# Fitting an antibody to a charged loop and its neighboring helices

Charged side chains are comfortable in water, so a binder that covers them has to offer something in return. That is the problem at this site on a transcriptional regulator from Enterobacteriaceae, where a loop crowded with glutamate, arginine and lysine runs beside a partly hydrophobic patch and its flanking helices.

Target sequence: MTLTQIHALLAVLEYGGFTEASKRLYMTQSAVSQAISALEDELGVDILIRERRKEIEITAAGSRIVRHLRAIQRDVNAVKEIAEQEKTNPTRTLRIGCFPSACACILPRCDSLF

Starting antibody Fv: VH: QVQLQQSRAELARPGASVKMSCKASGYIFELHSMQWVKQRPGQALEWIGYIFIFTQYPKNNQKFKDKATLTADKSSSTAYMQLSSLTSDDSAVYYCARRKSNKAYWGQGTTLTVSS VL: DIVLTQSPAILSVTPGDSVSLSCRASQSVDDDLHWYQQRSHESPRLLITYENRLASGIPSRFSGNGSGTDFTLNINSVETEDFGMYFCQQDDDYPDTFGGGTKLEIK

Co-folded model of the target and the binder:
Amino acid sequence: MTLTQIHALLAVLEYGGFTEASKRLYMTQSAVSQAISALEDELGVDILIRERRKEIEITAAGSRIVRHLRAIQRDVNAVKEIAEQEKTNPTRTLRIGCFPSACACILPRCDSLF
Amino acid sequence: QVQLQQSRAELARPGASVKMSCKASGYIFELHSMQWVKQRPGQALEWIGYIFIFTQYPKNNQKFKDKATLTADKSSSTAYMQLSSLTSDDSAVYYCARRKSNKAYWGQGTTLTVSS
Amino acid sequence: DIVLTQSPAILSVTPGDSVSLSCRASQSVDDDLHWYQQRSHESPRLLITYENRLASGIPSRFSGNGSGTDFTLNINSVETEDFGMYFCQQDDDYPDTFGGGTKLEIK
């Protein structure tokens, strides 16, 4: 299960279809569809009902799963927001506890230890 | 047994707004879409749009973009359609409907009469 | 918008006759063509979905065929309960559209 797959599914639901989701994600419609199918295959359940109509409907299992996927997406966004705040805090970025060569090993935030 | 129960007939004046309801039972309301259709006397059916209940996402026919507003209340299993700026052309029977595979479910219709 | 043109507008028959109703689309709708019956003062009733699939609970005297732009609803041995209006509908492209209808009436 990947973050790209989760994002593709949630975008289709939020924007009402594969076409609009593909535009918002800068992906092809086929790539969006494949991401969602791969997620469904891994979980062993269908999440979307893809009738021959263009409209999107959701399975009972899907509605329960999507609640948790939305929570995962919110936490991913929170992580990104924290990281962005760290970039805009000059005091933390001015710490000199780590040279480029030392920070390239394992700990990209060597200054956080001080 | 799937049932769609629509609100009673409405009589309205030109320029007013009305909001009609479609109460669903016999299935999990929030998983599906609800369609709305207009039928003027002696005329063809016109598709107004649908609303996907889970996300509250509406899709309207452009002809009805400024006329009809589709909403739903998950807790009461009820879909709503509000018609604004009423004219005599809005006098019609309005249906809610749901189609799944080889089955279709229609409400009994709500008659709207717009007169001065 | 996809225009669906139904013919004839009125079809007068005797019970027991077999009839065919035509629906033509202004552009291809693939097999996304459905047929409805509407008796006086009733809601529409689905007869055929996806051009040739019989809807749940519909007698086998109803059948559909065609593809693309040219579609036919067949009623073998019309019964008295079959008189009323018949509409085709497409949902291949938004907005969904309906044909103007064929009235099936007793001769």

Every structure, and every gain, loss or tie described here, is computed rather than measured. Numbering is sequential along each chain and follows no antibody scheme. Antibody residues are labeled VH or VL, and unlabeled residues belong to the target.

At the outset, VH CDR-H1 lies along Glu57 to Ala60, CDR-H2 covers the patch around Leu13 and Ile58, and VL faces Arg52, Arg53 and Lys54. Each mutant is built on the best design so far, the current lead, and compared with it.

## 1. VH Leu31

Relative to the starting design, asparagine in place of VH Leu31 makes the predicted interaction stronger.

Leucine rests against Ile58, Thr59 and Ala60. Asparagine keeps the packing and backbone hydrogen bond with Ile58, and adds hydrogen bonds to Ser63 and the Thr59 backbone. Its amide probably satisfies polar groups that leucine can only cover. Nearby, VH Glu30 gains a salt bridge to Arg67. This mutant becomes the current lead.

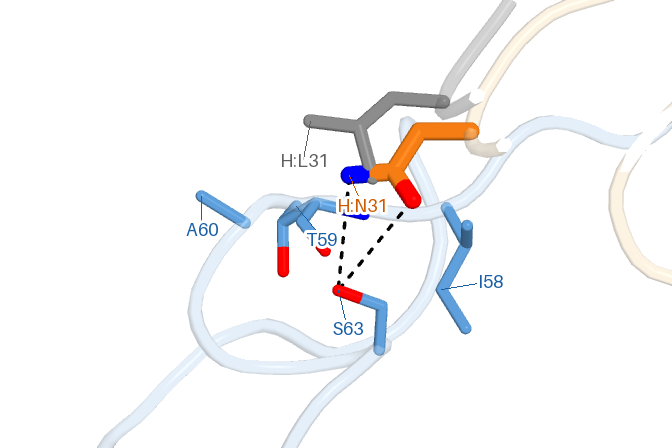
Asparagine (orange) in place of VH Leu31 (gray), with the target's Ile58, Thr59, Ala60 and Ser63 in blue. These views use one predicted model apiece and draw its polar contacts as dashes; the text counts only contacts that most of the models share.

## 2. VH Phe52

Leucine in place of VH Phe52 pushes predicted binding sharply downward.

The phenyl ring lies against Leu13, Ile56, Glu57 and Ile58. With leucine, the antibody has no reliable modelled placement, so there are no new contacts to read. Hydrophobicity alone seems insufficient here, and phenylalanine stays.

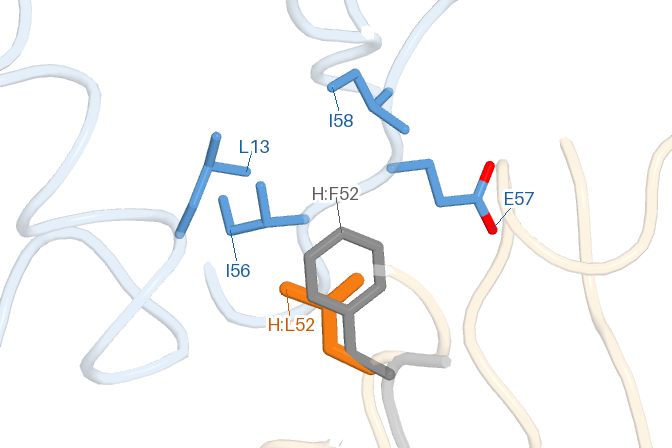
Leucine in place of VH Phe52, with Leu13, Ile56, Glu57 and Ile58.

## 3. VH Asn31 and Phe52

Computationally, the mutant with lysine in place of VH Asn31 and isoleucine in place of VH Phe52 binds far less favorably than the current lead.

Again the complex cannot be modelled with confidence. Both the amide and the ring are gone, so blame cannot be divided, though the leucine result makes losing the ring a plausible cause. Neither substitution is kept.

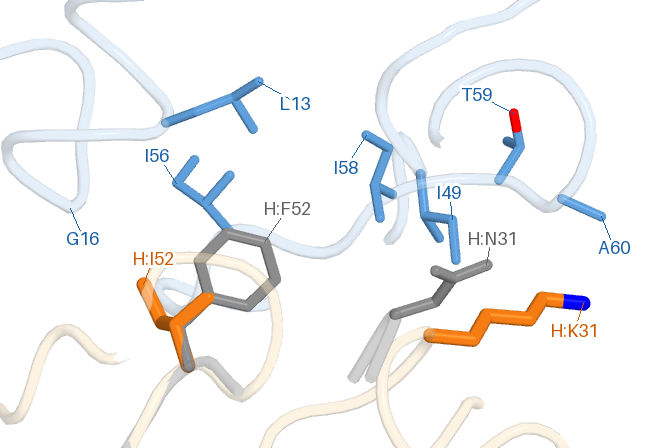
Lysine in place of VH Asn31 and isoleucine in place of VH Phe52, overlaid on the earlier design's pose near Leu13, Ile56, Ile58, Thr59 and Ala60.

## 4. VH Ser33 and Ser101

Compared with the current lead, threonines in place of VH Ser33 and VH Ser101 strengthen the predicted interaction.

Threonine keeps serine's hydroxyl and adds a methyl group. VH Thr33 retains a backbone hydrogen bond to Glu57, adds side-chain bonding to it and packs against Glu55. VH Thr101 bonds to Glu51 just as serine does. The visible gains are at VH position 33, but neither substitution is tested alone. Both are carried forward.

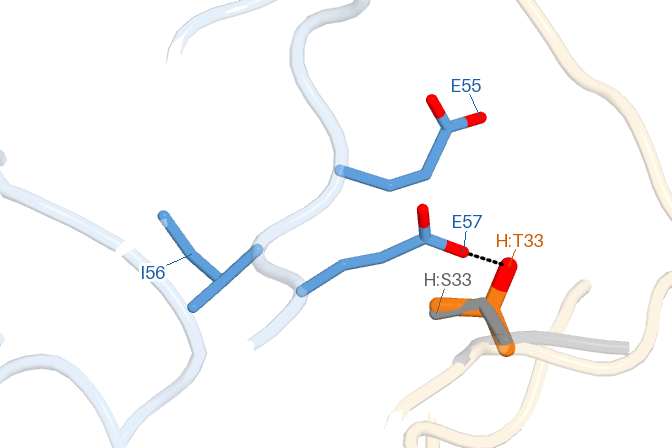
Threonine in place of VH Ser33, with Glu55, Ile56 and Glu57.

## 5. VL Asp96

Arginine in place of VL Asp96 leaves predicted binding about where it is.

In the current lead, the aspartate pairs with Lys54 but sits near the like-charged Glu55. Arginine pairs with Glu55 instead, while VL Asp91 loses a backbone hydrogen bond to Lys54. The trade appears to cancel out, and the lead is unchanged.

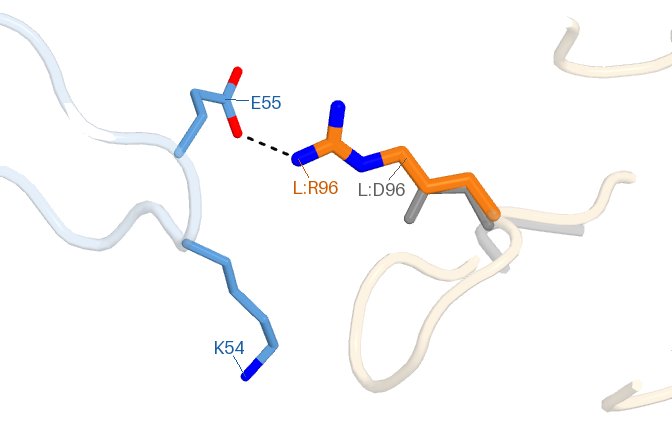
Arginine in place of VL Asp96, with Lys54 and Glu55.

## 6. VH His32 and VL Asp31

With tyrosine in place of VH His32 and isoleucine in place of VL Asp31, the mutant is computed to bind comparably to the current lead.

Tyrosine gives up histidine's hydrogen bond to Glu57 but packs against both Glu57 and Ile49. Isoleucine replaces a salt bridge to Arg52 with nonpolar contact, and VL Asp30 takes over the bridge, which may cushion the loss. Neither substitution is adopted.

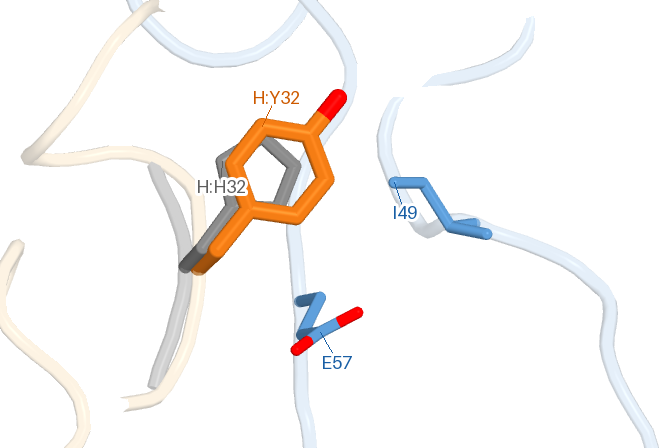
Tyrosine in place of VH His32, with Ile49 and Glu57.

## 7. VH Arg99 and VL Asp96

Relative to the current lead, isoleucine in place of VH Arg99 and tyrosine in place of VL Asp96 make the predicted interaction stronger.

Isoleucine preserves the packing and backbone hydrogen bond with Arg53 without bringing a positive charge near it. Tyrosine gives up the Lys54 salt bridge, but packs against Glu55 and hydrogen-bonds to it. Each removes a like-charge pairing, which may explain the gain, though their shares are unknown. Both join the lead.

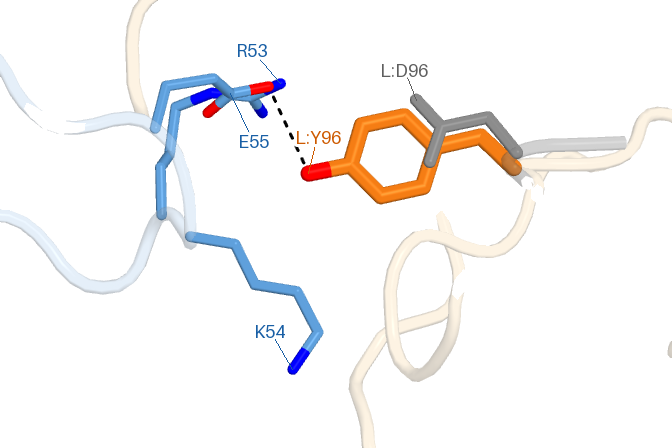
Tyrosine in place of VL Asp96, with Arg53, Lys54 and Glu55.

## 8. VH Phe52 and VL Asp32

Together, tyrosine in place of VH Phe52 and asparagine in place of VL Asp32 drive predicted binding steeply downward.

The antibody shifts on the target. Tyrosine still meets Leu13, Ile56 and Glu57 but loses Ile58, and VH Asn31 loses its bonds to Thr59 and Ser63. Asparagine exchanges a salt bridge to Arg52 for hydrogen bonding and packing with Arg53. The added hydroxyl, the missing charge or both could be responsible. The lead stands.

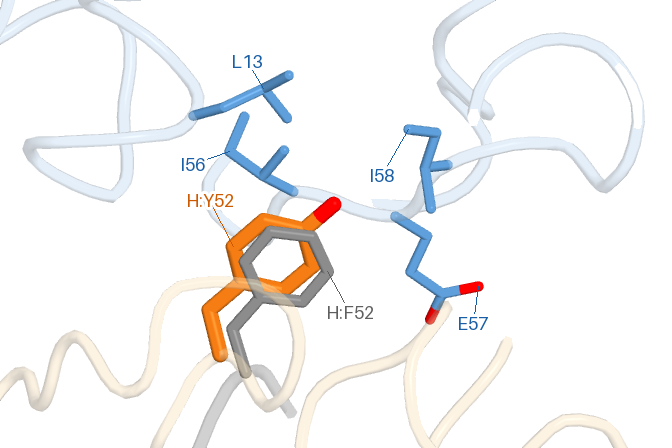
Tyrosine in place of VH Phe52, with Leu13, Ile56, Glu57 and Ile58.

## 9. VL Asp31 and Tyr96

Computationally, the mutant carrying tyrosine in place of VL Asp31 and tryptophan in place of VL Tyr96 binds much less favorably than the current lead.

The new tyrosine only grazes Arg52, where aspartate makes a salt bridge. Tryptophan leaves Glu55 for Arg53, and VH Ile99 loses its backbone bond to that arginine. Since losing VL Asp31 is tolerated in mutant 6, the bulky tryptophan is a reasonable suspect, though an unproven one. Both are dropped.

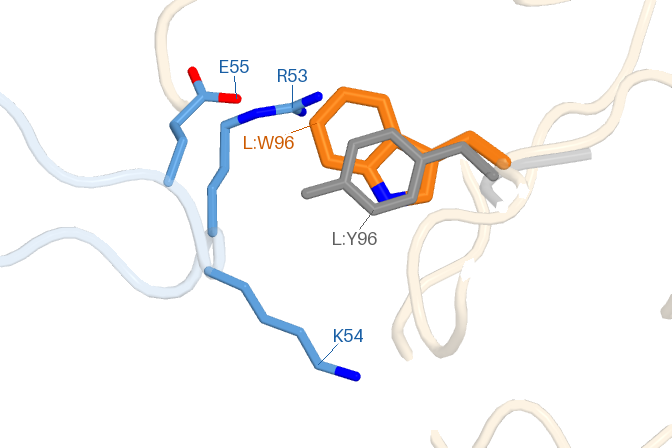
Tryptophan in place of VL Tyr96, with Arg53, Lys54 and Glu55.

## 10. VL Asp93

Against the current lead, asparagine in place of VL Asp93 makes the predicted interaction neither stronger nor weaker.

Either side chain merely brushes Lys54, so the charge probably contributes little. Aspartate stays.

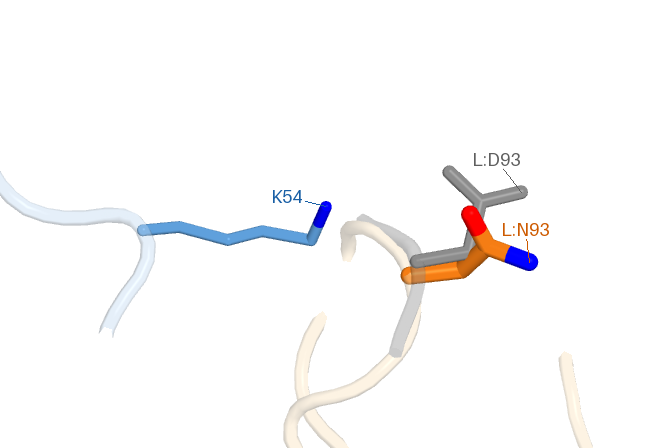
Asparagine in place of VL Asp93, with Lys54.

## 11. VH Pro58 and Lys100

Valine in place of VH Pro58, with arginine in place of VH Lys100, pushes predicted binding upward.

Lysine hardly reaches Glu51 or Arg53, whereas arginine, with its longer reach and broad guanidinium group, forms a salt bridge to Glu51. Neither proline nor valine makes lasting contact with the target. The bridge is the visible explanation, but an indirect effect of valine remains possible. Both enter the lead.

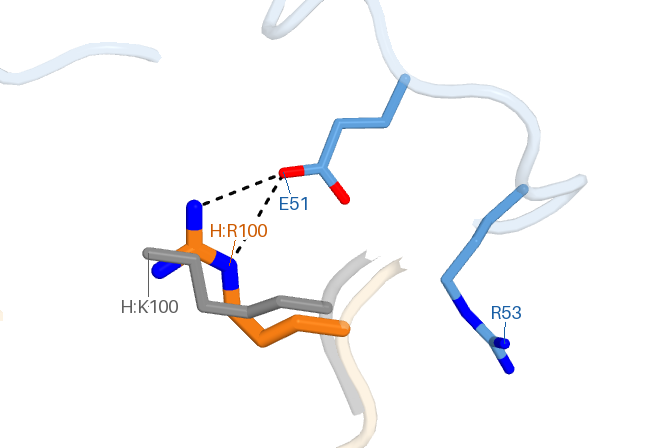
Arginine in place of VH Lys100, with Glu51 and Arg53.

## 12. VH Phe54

The mutant with asparagine in place of VH Phe54 is computed to bind far less favorably than the current lead.

Phenylalanine spans Ile58, Ser63, Val66 and Arg70, while asparagine offers only a hydrogen bond to Arg70. The links from VH Glu30 to Arg67 and from VH Asn31 to Ser63 also disappear, suggesting that the ring steadies its neighbors against the helix. Phenylalanine is retained.

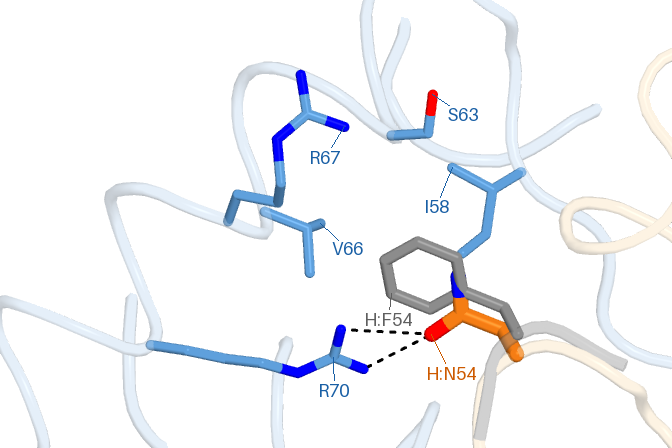
Asparagine in place of VH Phe54, with Ile58, Ser63, Val66, Arg67 and Arg70.

## 13. VL Asp92

Relative to the current lead, tryptophan in place of VL Asp92 leaves the predicted interaction essentially unchanged.

Both residues make a backbone hydrogen bond to Lys54, which likely explains why such different side chains fare alike. The substitution is not kept.

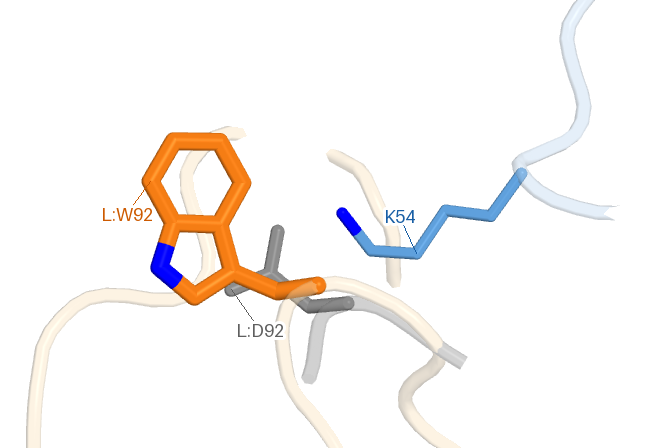
Tryptophan in place of VL Asp92, with Lys54.

## 14. VL Asp93 and Tyr94

Proline in place of VL Asp93 and phenylalanine in place of VL Tyr94 move predicted binding neither up nor down.

Proline is as peripheral as aspartate, and phenylalanine packs against Lys54 as tyrosine does, so the hydroxyl seems dispensable. VL Asp92 swaps its backbone bond to Lys54 for packing and a salt bridge. The lead remains as it is.

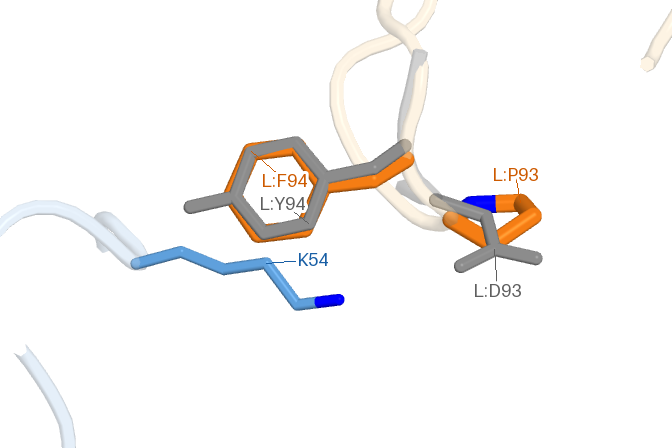
Phenylalanine in place of VL Tyr94 and proline in place of VL Asp93, with Lys54.

## 15. VH Tyr50

Computationally, the mutant carrying lysine in place of VH Tyr50 binds much less favorably than the current lead.

Tyrosine packs against Glu55. Lysine forms a salt bridge to it and a hydrogen bond to the Lys54 backbone, but VH Thr33 loses its side-chain bond and packing with Glu57, and VL Tyr96 stops packing against Glu55. The ring may organize this cluster in a way a flexible charge cannot. Tyrosine stays.

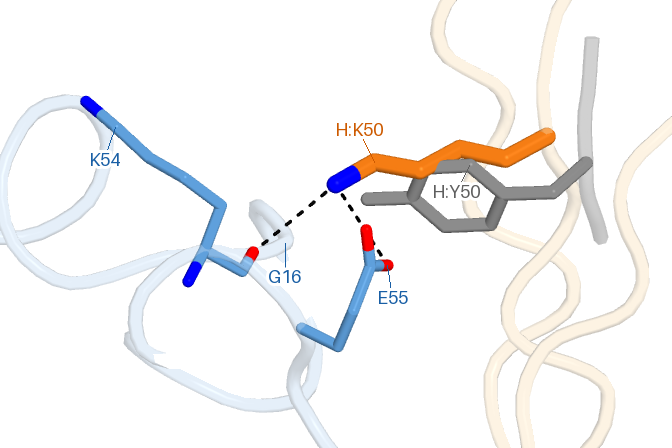
Lysine in place of VH Tyr50, with Gly16, Lys54 and Glu55.

## What this target asks of a binder

The best design overall is mutant 11, which has a confidently modelled interface and is predicted to bind far better than the start. It carries VH Asn31, Thr33, Val58, Ile99, Arg100 and Thr101, plus VL Tyr96.

Final Fv: VH: QVQLQQSRAELARPGASVKMSCKASGYIFENHTMQWVKQRPGQALEWIGYIFIFTQYVKNNQKFKDKATLTADKSSSTAYMQLSSLTSDDSAVYYCARIRTNKAYWGQGTTLTVSS VL: DIVLTQSPAILSVTPGDSVSLSCRASQSVDDDLHWYQQRSHESPRLLITYENRLASGIPSRFSGNGSGTDFTLNINSVETEDFGMYFCQQDDDYPYTFGGGTKLEIK

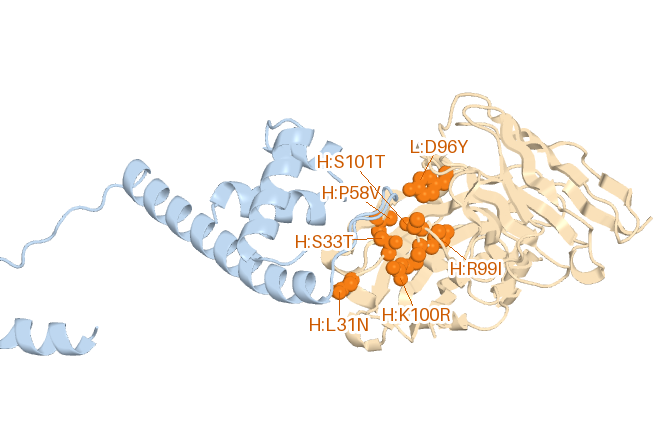
The final complex, with the target pale blue, the antibody pale orange and side chains that differ from the start as orange spheres.

The predictions favor aromatic rings at the core: VH Phe52 against Leu13, Ile56 and Ile58, VH Phe54 against Ile58 and Val66, and VH Tyr50 against Glu55. Beside them, they favor compact hydrogen-bonding side chains, with VH Asn31 reaching Thr59 and Ser63 and VH Thr33 meeting Glu57.

Along the charged loop, the preferred design offers VH Arg100 and Thr101 to Glu51, uncharged VH Ile99 to Arg53 and VL Tyr96 to Glu55, although these arrive in paired substitutions, as does VH Thr33. VL aspartates pair with Arg52 and Arg53, while VL positions 92 to 94 tolerate the changes tried.

The predictions argue against replacing the core rings and, more tentatively, against like-charge neighbors or tryptophan at VL position 96. They favor a new salt bridge only where the surrounding packing survives.